The target is a DUF6916 domain-containing protein from Pseudomonas, and the sequence used here may be a single domain of it. The site spans the end of a short helix, neighbouring strands and the loops between them.

Target sequence: MTIESLLPLVGSCFVSQTSHGSMPLYLYSVEALDRRGLPEHFAAPLSLIFSGSTQQMMSQDNYLLEHAEIGSLKLFLVPVVAPGTAPRDSAHYYQALLS

Starting binder, a 119-residue nanobody: QVQLVESGGGLVQAGGSLRLSCAASGSISSIDAAGWYRQAPGKQRELVATIARYGITNYADSVKGRFTISRDNAKNTVYLQMNSLKPEDTAVYYCRHWYVDSGTPKAYWGQGTQVTVSS

In silico complex, binder last:
């Protein structure tokens, strides 16, 4: 996955599969992390932030996500503080890191 | 099974405004997320704006402050209000809808509407 392939998908829906049912997540942002110290030919790590319903909290875990364009992927999601630009009390937020 | 119909494109002078609409037809329960994309001749299709659940919107830097995305869930319709148009905004504008069909995520493209901004 590259940042160029993910940026057009900001705002799109990823369906998280959990033991208690399907939960939609929305890609809030994609950011390339600092690659200082990495060889030039390695891609920079990516930080993906997802938003989800306030009706349920997803614990830190590995999740199987489905997306209409990407297909299936397994991501380790970590609950995080809402981004400063986010609407107040609108969603719960989660981070995944890709390398 | 789902068809997206864009409207509202056309020719406008620089500094003018247009409002694009994208209505979904077919059997859907609701739109989970939607977006507008544009493609100028000889360029790659680029994201313009998205709207997701929870009041979350995103905009390309080139349109922030000038364009506003909105939605009407009762009509399964998404809008793009385009103000202070520039010749650089000339492109075919495409809408895209995402929705969940019985737990399965789906996405559809519209057919596009031409926006031409004359200097």
């Amino acid at each position: 996955m590259t940042i160029e392939s993910l940026l057009p998908l900001v705002g799109s829906c990823f369906v998280s599969q959990t033991s208690h049912g399907s939960m939609p997540l929305y890609l809030y942002s994609v950011e390339a992390l600092d690659r200082r110290g990495l060889p030039e030919h390695f891609a920079a790590p990516l930080s993906l932030i997802f938003s989800g319903s306030t009706q349920q909290m997803m614990s830190q875990d590995n999740y199987l996500l489905e997306h209409a364009e990407i297909g299936s992927l397994k991501l380790f999601l970590v609950p995080v503080v809402a981004p400063g630009t986010a609407p107040r009390d609108s969603a719960h937020y989660y981070q995944a890191l890709l390398s | 099974q789902v068809q997206l119909v864009e409207s509202g494109g056309g020719l406008v002078q620089a500094g003018g405004s247009l409002r694009l609409s994208c209505a979904a037809s077919g059997s859907i329960s609701s739109i989970d997320a939607a977006g507008w994309y544009r493609q100028a001749p000889g360029k790659q299709r680029e994201l313009v704006a998205t709207i997701a659940r929870y009041g979350i919107t995103n905009y390309a830097d080139s349109v922030k402050g000038r364009f506003t995305i909105s939605r009407d869930n009762a009509k399964n319709t998404v809008y793009l209000q385009m103000n202070s148009l520039k010749p650089e905004d000339t492109a075919v504008y495409y809408c895209r809808h995402w929705y969940v069909d019985s737990g399965t995520p789906k996405a559809y493209w519209g057919q596009g509407t031409q926006v031409t901004v004359s200097s």

Residues are numbered sequentially along each chain, not by an antibody scheme. At the start, the binder's first two recognition loops, CDR1 and CDR2, gather around target Tyr26. Its framework touches target Pro8, and its third loop, CDR3, reaches target Val15 and Glu69. All structures and binding outcomes here are computed, not measured.

## Trial 1: Arg96 to Asn

Changing Arg96 to Asn in CDR3 is expected to reduce affinity. Arginine forms a salt bridge with target Glu69, whereas the shorter, neutral asparagine makes no lasting contact. Binder Trp98 and Trp109 pick up contacts with that glutamate, but apparently cannot replace the charge pair.

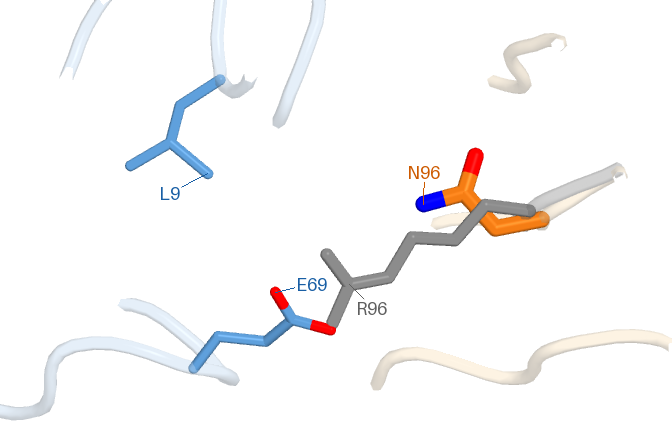
Arg96 to Asn, with the old side chain in gray, the new one in orange, and target Leu9 and Glu69 in blue. In every panel, a dashed line is a polar contact in that particular model; some don't hold up in repeat predictions, and the text doesn't count them.

## Trial 2: Thr50 to Ile

With Thr50 to Ile in CDR2, the nanobody is far less likely to bind, by the model. Threonine lies against target Val10 and Gly11 and hydrogen bonds to the Val10 backbone. The variant cannot be placed reliably, perhaps because isoleucine adds bulk and has no hydroxyl to offer.

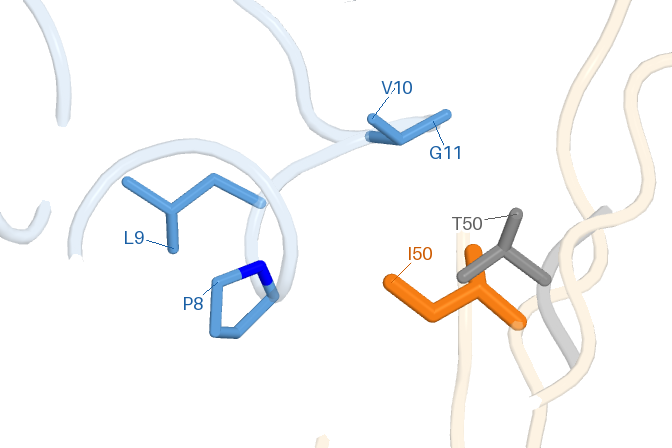
Thr50 to Ile beside target Pro8, Leu9, Val10 and Gly11.

## Trial 3: Gly103 to Glu

Gly103 to Glu, in CDR3, is far inferior by the score. The glycine only grazes target Val15, Gln17 and Ser22, yet no dependable complex emerges without it. The loop may need glycine's backbone freedom, or may lack room for a charged side chain.

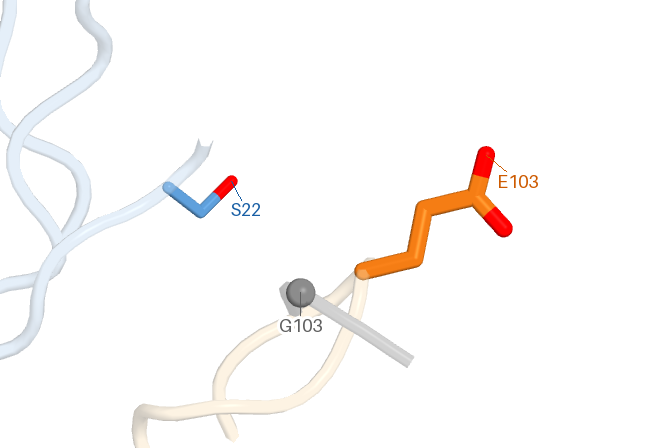
Gly103 to Glu near target Ser22, with the variant laid onto the earlier design's pose.

## Trial 4: Arg53 to Ile

The CDR2 mutation Arg53 to Ile makes binding less likely, by the model. Arginine both touches and hydrogen bonds to target Tyr26, while isoleucine keeps only the packing. Binder Asp32 also loses its hydrogen bond to that tyrosine, so the cost may extend beyond the mutated residue.

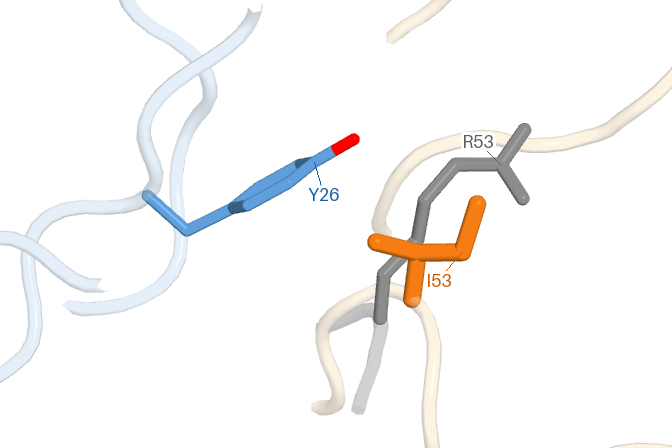
Arg53 to Ile next to target Tyr26.

## Trial 5: Ala33 to Pro

Ala33 to Pro is expected to reduce affinity sharply. This CDR1 alanine nestles against target Tyr26, and the proline variant has no trustworthy pose. Proline restricts the backbone and removes its amide hydrogen, which could distort the loop.

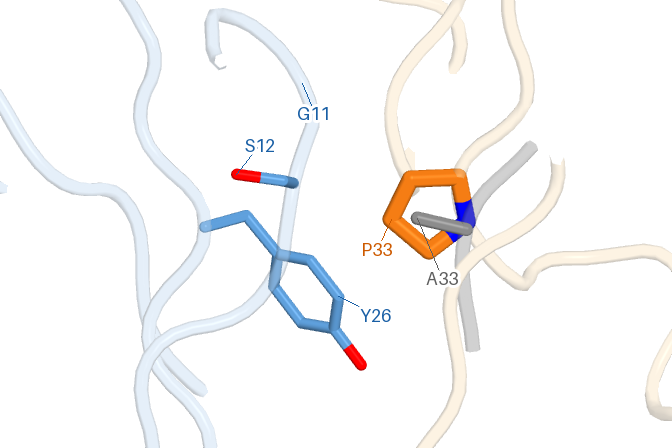
Ala33 to Pro with target Gly11, Ser12 and Tyr26.

## Trial 6: Pro105 to Leu

By the score, Pro105 to Leu is much inferior to the starting design. The CDR3 proline rests on target Val15, Glu66 and His67, and with leucine the binder's placement becomes uncertain. A compact, rigid ring probably fits this patch while also holding the loop in shape.

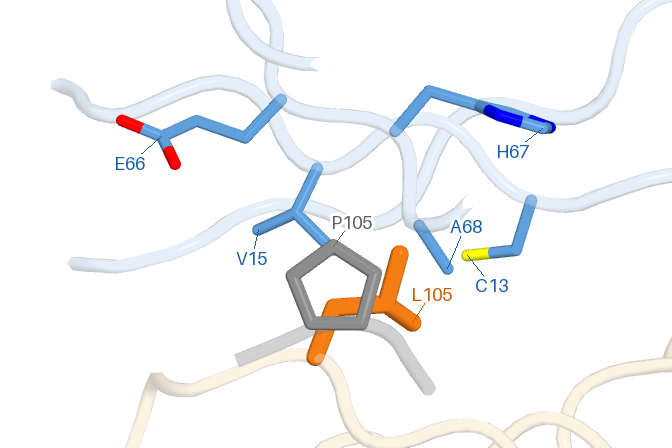
Pro105 to Leu among target Cys13, Val15, Glu66, His67 and Ala68.

## Trial 7: Ala52 to Pro

Ala52 to Pro, in CDR2, is expected to enhance affinity. Proline touches target Tyr26 as alanine does, but other contacts shift. The backbone of binder Tyr54 gains a hydrogen bond to target Ser51, binder Ile56 reaches target Ala86, and binder Arg96 adds packing against target Glu69.

In exchange, binder Tyr37 leaves target Pro8, and binder Arg53 loses its hydrogen bond to target Tyr26. Proline may steady CDR2 in a shape that outweighs those losses. This variant becomes the current lead.

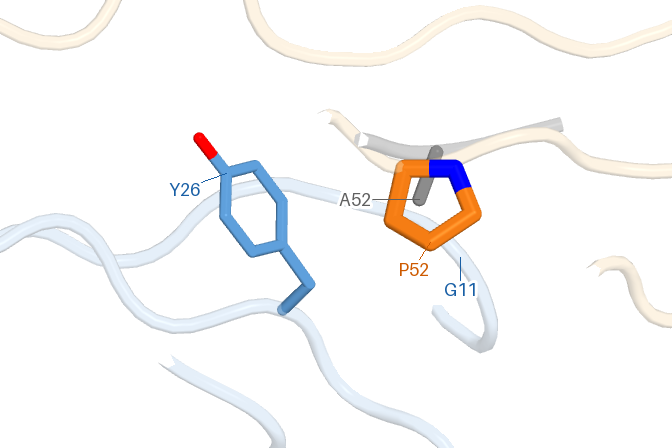
Ala52 to Pro beside target Gly11 and Tyr26.

## Trial 8: Arg53 to Ser

Arg53 to Ser leaves the design about as likely to bind, by the model. Serine still touches target Tyr26, suggesting that a positive charge is dispensable here. Gains at target Pro8 and Val10 accompany lost packing at target Pro24, Glu69 and Ala86. The current lead keeps arginine.

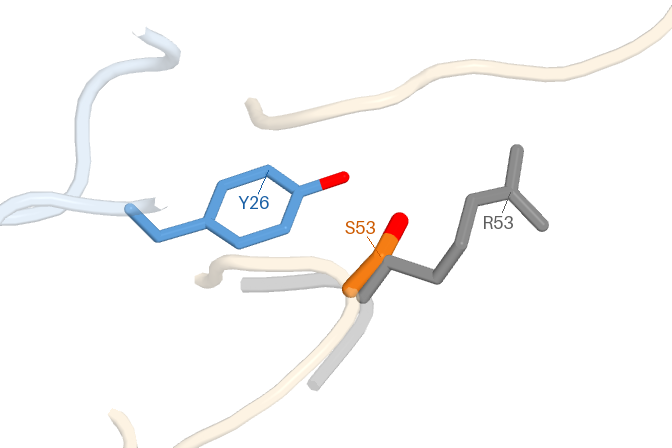
Arg53 to Ser alongside target Tyr26.

## Trial 9: Arg53 to Val

A large reduction in affinity is expected from Arg53 to Val. Valine still meets target Tyr26, and the binder gains contacts at target Pro8 and Val10 while leaving Pro24, which hardly explains the drop. Since isoleucine also fares poorly and serine is tolerated, a nonpolar side chain that branches next to the backbone may be the problem.

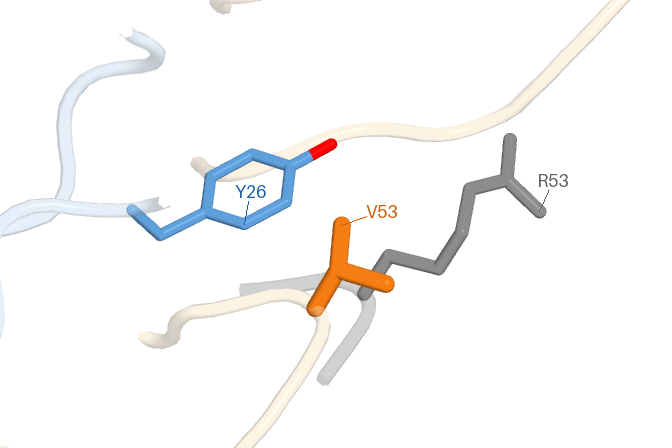
Arg53 to Val with target Tyr26.

## Trial 10: Asp32 to Ala

Asp32 to Ala in CDR1 makes the nanobody much less likely to bind, by the model. Aspartate lies against target Tyr26 and hydrogen bonds to it. Without the carboxylate, the binder adopts a different pose, with Ala32 against target Pro8. That hydrogen bond plausibly helps set the binder's orientation.

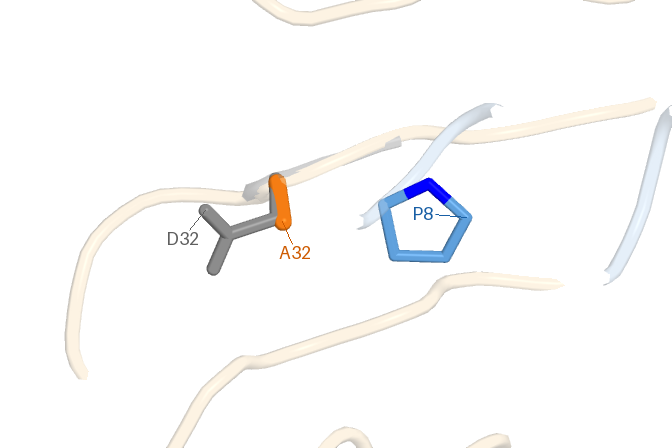
Asp32 to Ala near target Pro8, with the old binder laid onto the new pose.

## Trial 11: Ile56 to Thr

Ile56 to Thr is about level with the current lead by the score. This CDR2 residue stays on target Ala86 and trades target Tyr28 for Pro87, while binder Tyr37 regains its hydrogen bond to the target Pro8 backbone. A smaller, more polar residue seems acceptable, but the mutation is not kept.

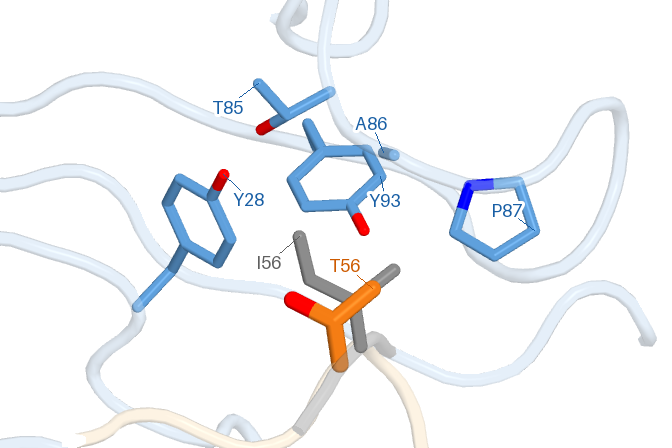
Ile56 to Thr among target Tyr28, Thr85, Ala86, Pro87 and Tyr93.

## Trial 12: Val100 to Trp

Mutating Val100 to Trp in CDR3 is expected to reduce affinity greatly. In the current lead, valine sits against target Val15 and Pro24. No reliable arrangement is found with tryptophan, whose double ring is probably too large for the space.

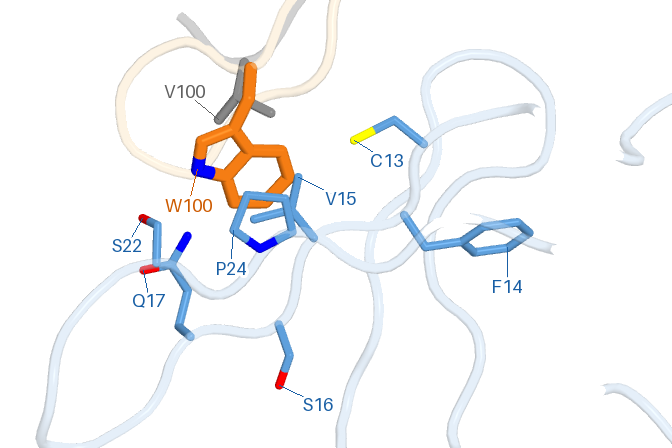
Val100 to Trp near target Val15, Gln17, Ser22 and Pro24, with the variant laid onto the earlier design's pose.

## Trial 13: Gly103 to Tyr

Gly103 to Tyr is inferior by the score. The glycine's backbone hydrogen bonds to target Gln17 in the current lead, and tyrosine replaces that bond with packing against target Gln17 and Ser22. Taken with the glutamate result, this suggests that the loop shape glycine allows is worth more than added side-chain contact.

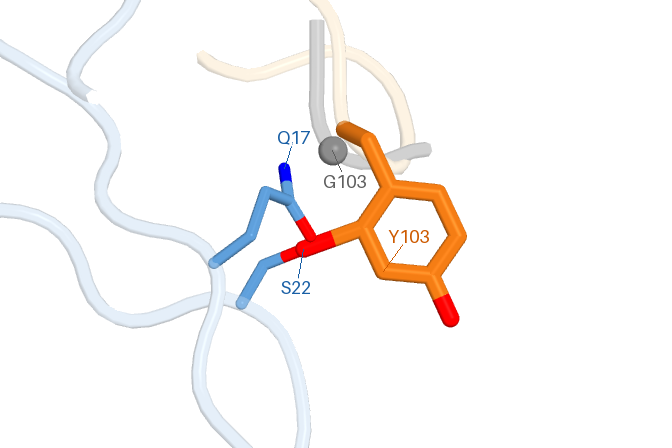
Gly103 to Tyr beside target Gln17 and Ser22.

## Trial 14: Gly55 to Thr

By the model, Gly55 to Thr in CDR2 makes binding less likely. Glycine only brushes target Ser51, Ser90, Ala91 and Tyr93, whereas threonine presses against Ser51 and hydrogen bonds to Tyr93. However, binder Tyr54 loses its backbone bond to target Ser51, and packing at target Ala86 and Pro24 disappears. The new side chain seems to make its contacts by displacing more useful ones.

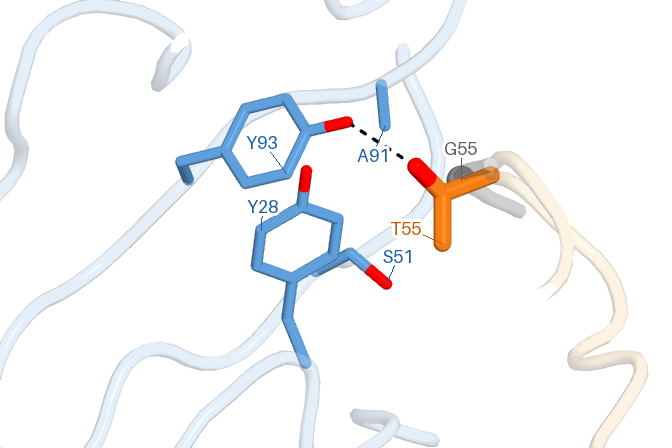
Gly55 to Thr with target Tyr28, Ser51, Ala91 and Tyr93.

## Trial 15: Ala107 to Ser

Ala107 to Ser is expected to leave affinity essentially unchanged. Either residue at this CDR3 position only skims target Ala68, so the added hydroxyl appears to have little to do. Binder Tyr37 regains its bond to target Pro8, and binder Arg96 loses packing against target Glu69. Alanine stays.

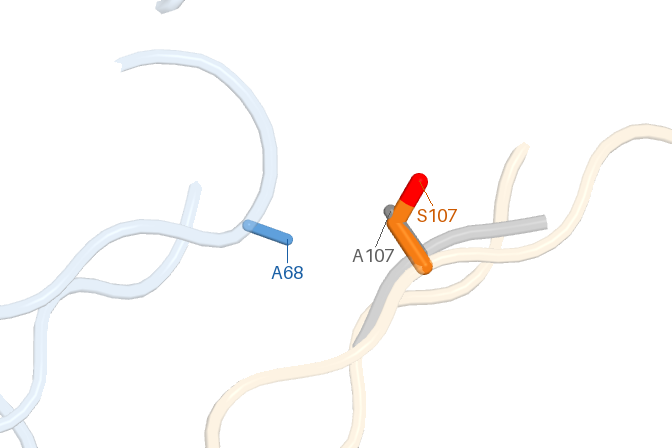
Ala107 to Ser near target Ala68.

## Trial 16: Tyr54 to Ile

With Tyr54 to Ile in CDR2, the design is more likely to bind, by the model. Isoleucine keeps the packing against target Tyr26, Gly52 and Ser53 and the backbone bond to target Ser51, and it also reaches target Ala91.

Binder Asp32 shifts its packing from target Tyr26 to Cys13, binder Ala33 meets target Ser12, and binder Tyr37 bonds to target Pro8 again, though binder Ile56 leaves target Ala86. The smaller hydrophobic side chain may let the loops settle more snugly. The current lead now carries Pro52 and Ile54.

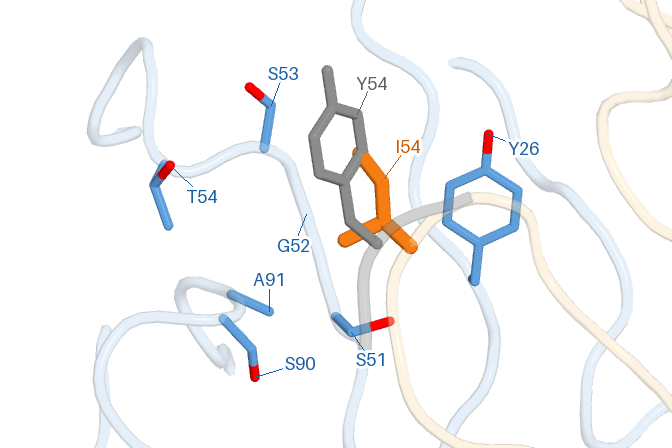
Tyr54 to Ile among target Tyr26, Ser51, Gly52, Ser53 and Ala91.

## Trial 17: Gly55 to Phe

Gly55 to Phe is far inferior to the current lead by the score. Glycine lightly touches target Ser51 and Tyr93, while phenylalanine finds no stable partner. Its binder neighbour Ile54 also loses the backbone bond to target Ser51 and the packing against target Ser53. Threonine breaks the same bond, so this turn probably needs glycine's small size or flexibility.

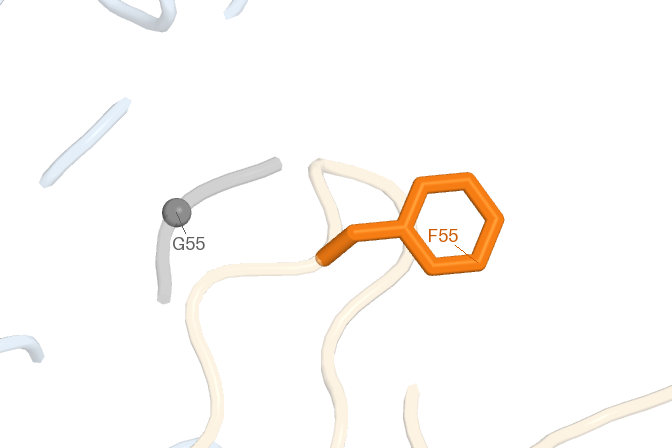
Gly55 to Phe, with the old binder laid onto the new pose and no target residue close enough to be drawn.

## Trial 18: Asn58 to Tyr

Asn58 to Tyr, in CDR2, is expected to enhance affinity. Both residues lie against target Val10, but an aromatic ring offers a broader nonpolar face, which probably suits valine better than an amide does. Binder Ile56 also recovers its contact with target Ala86. Tyr58 joins the current lead.

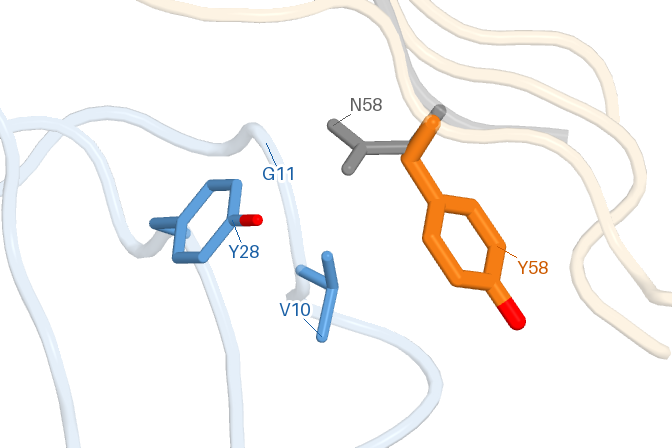
Asn58 to Tyr beside target Val10, Gly11 and Tyr28.

## Trial 19: Pro52 to Thr

Pro52 to Thr is roughly equal by the score. Threonine keeps the contact with target Tyr26 and adds Gly11, and other binder residues gain packing at target Leu9, Ser51 and Tyr93. Against that, binder Asp32 and Thr50 lose their hydrogen bonds to the target, and binder Ala33 leaves target Ser12. The changes seem to cancel, and proline stays.

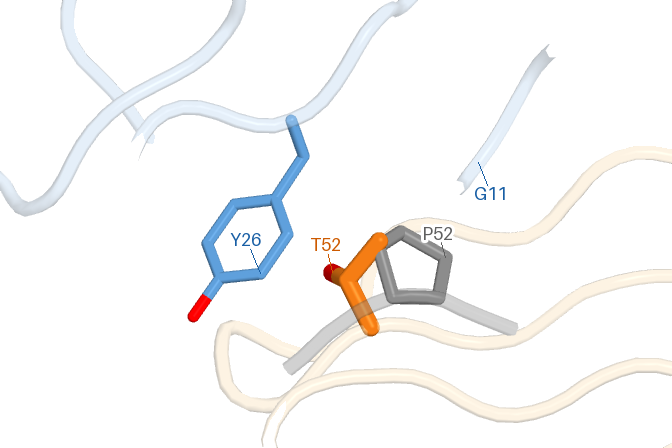
Pro52 to Thr with target Gly11 and Tyr26.

## The resulting design

The best design combines Ala52 to Pro, Tyr54 to Ile and Asn58 to Tyr, all in CDR2. By the model, it is far more likely to bind than the starting nanobody, and its interface is predicted with confidence.

Final sequence: QVQLVESGGGLVQAGGSLRLSCAASGSISSIDAAGWYRQAPGKQRELVATIPRIGITYYADSVKGRFTISRDNAKNTVYLQMNSLKPEDTAVYYCRHWYVDSGTPKAYWGQGTQVTVSS

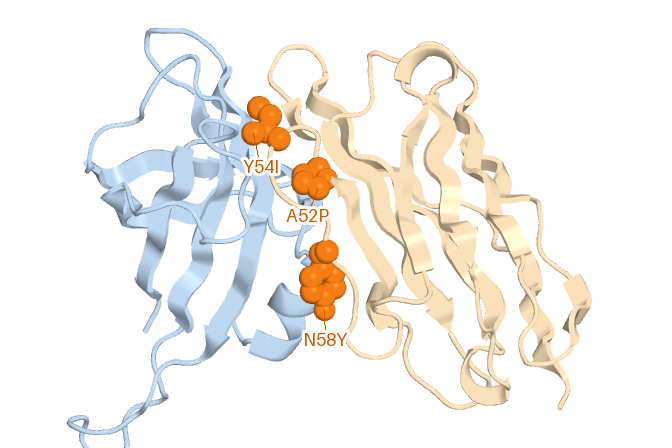
The final complex, with the target in pale blue, the binder in pale orange and the side chains that differ from the start as orange spheres.

## What this target wants

The predictions favor a binder that surrounds target Tyr26 closely, with a hydrogen bond from Asp32, a small Ala33, proline or threonine at 52, and a compact hydrophobic residue such as isoleucine at 54. Around target Val10, they favor the binder's hydrogen-bonding Thr50 and aromatic Tyr58. In CDR3, they prefer a positive Arg96 opposite target Glu69, with the modestly sized Val100 and Pro105 over target Val15.

The binder tolerates serine at 53 or 107 and threonine at 56, without predicted gain. The predictions argue against replacing its glycines at 55 and 103, even though both make little contact. They also disfavor valine or isoleucine at 53, proline at 33, extra bulk at 100 or 105, and giving up the polar interactions at 32, 50 and 96.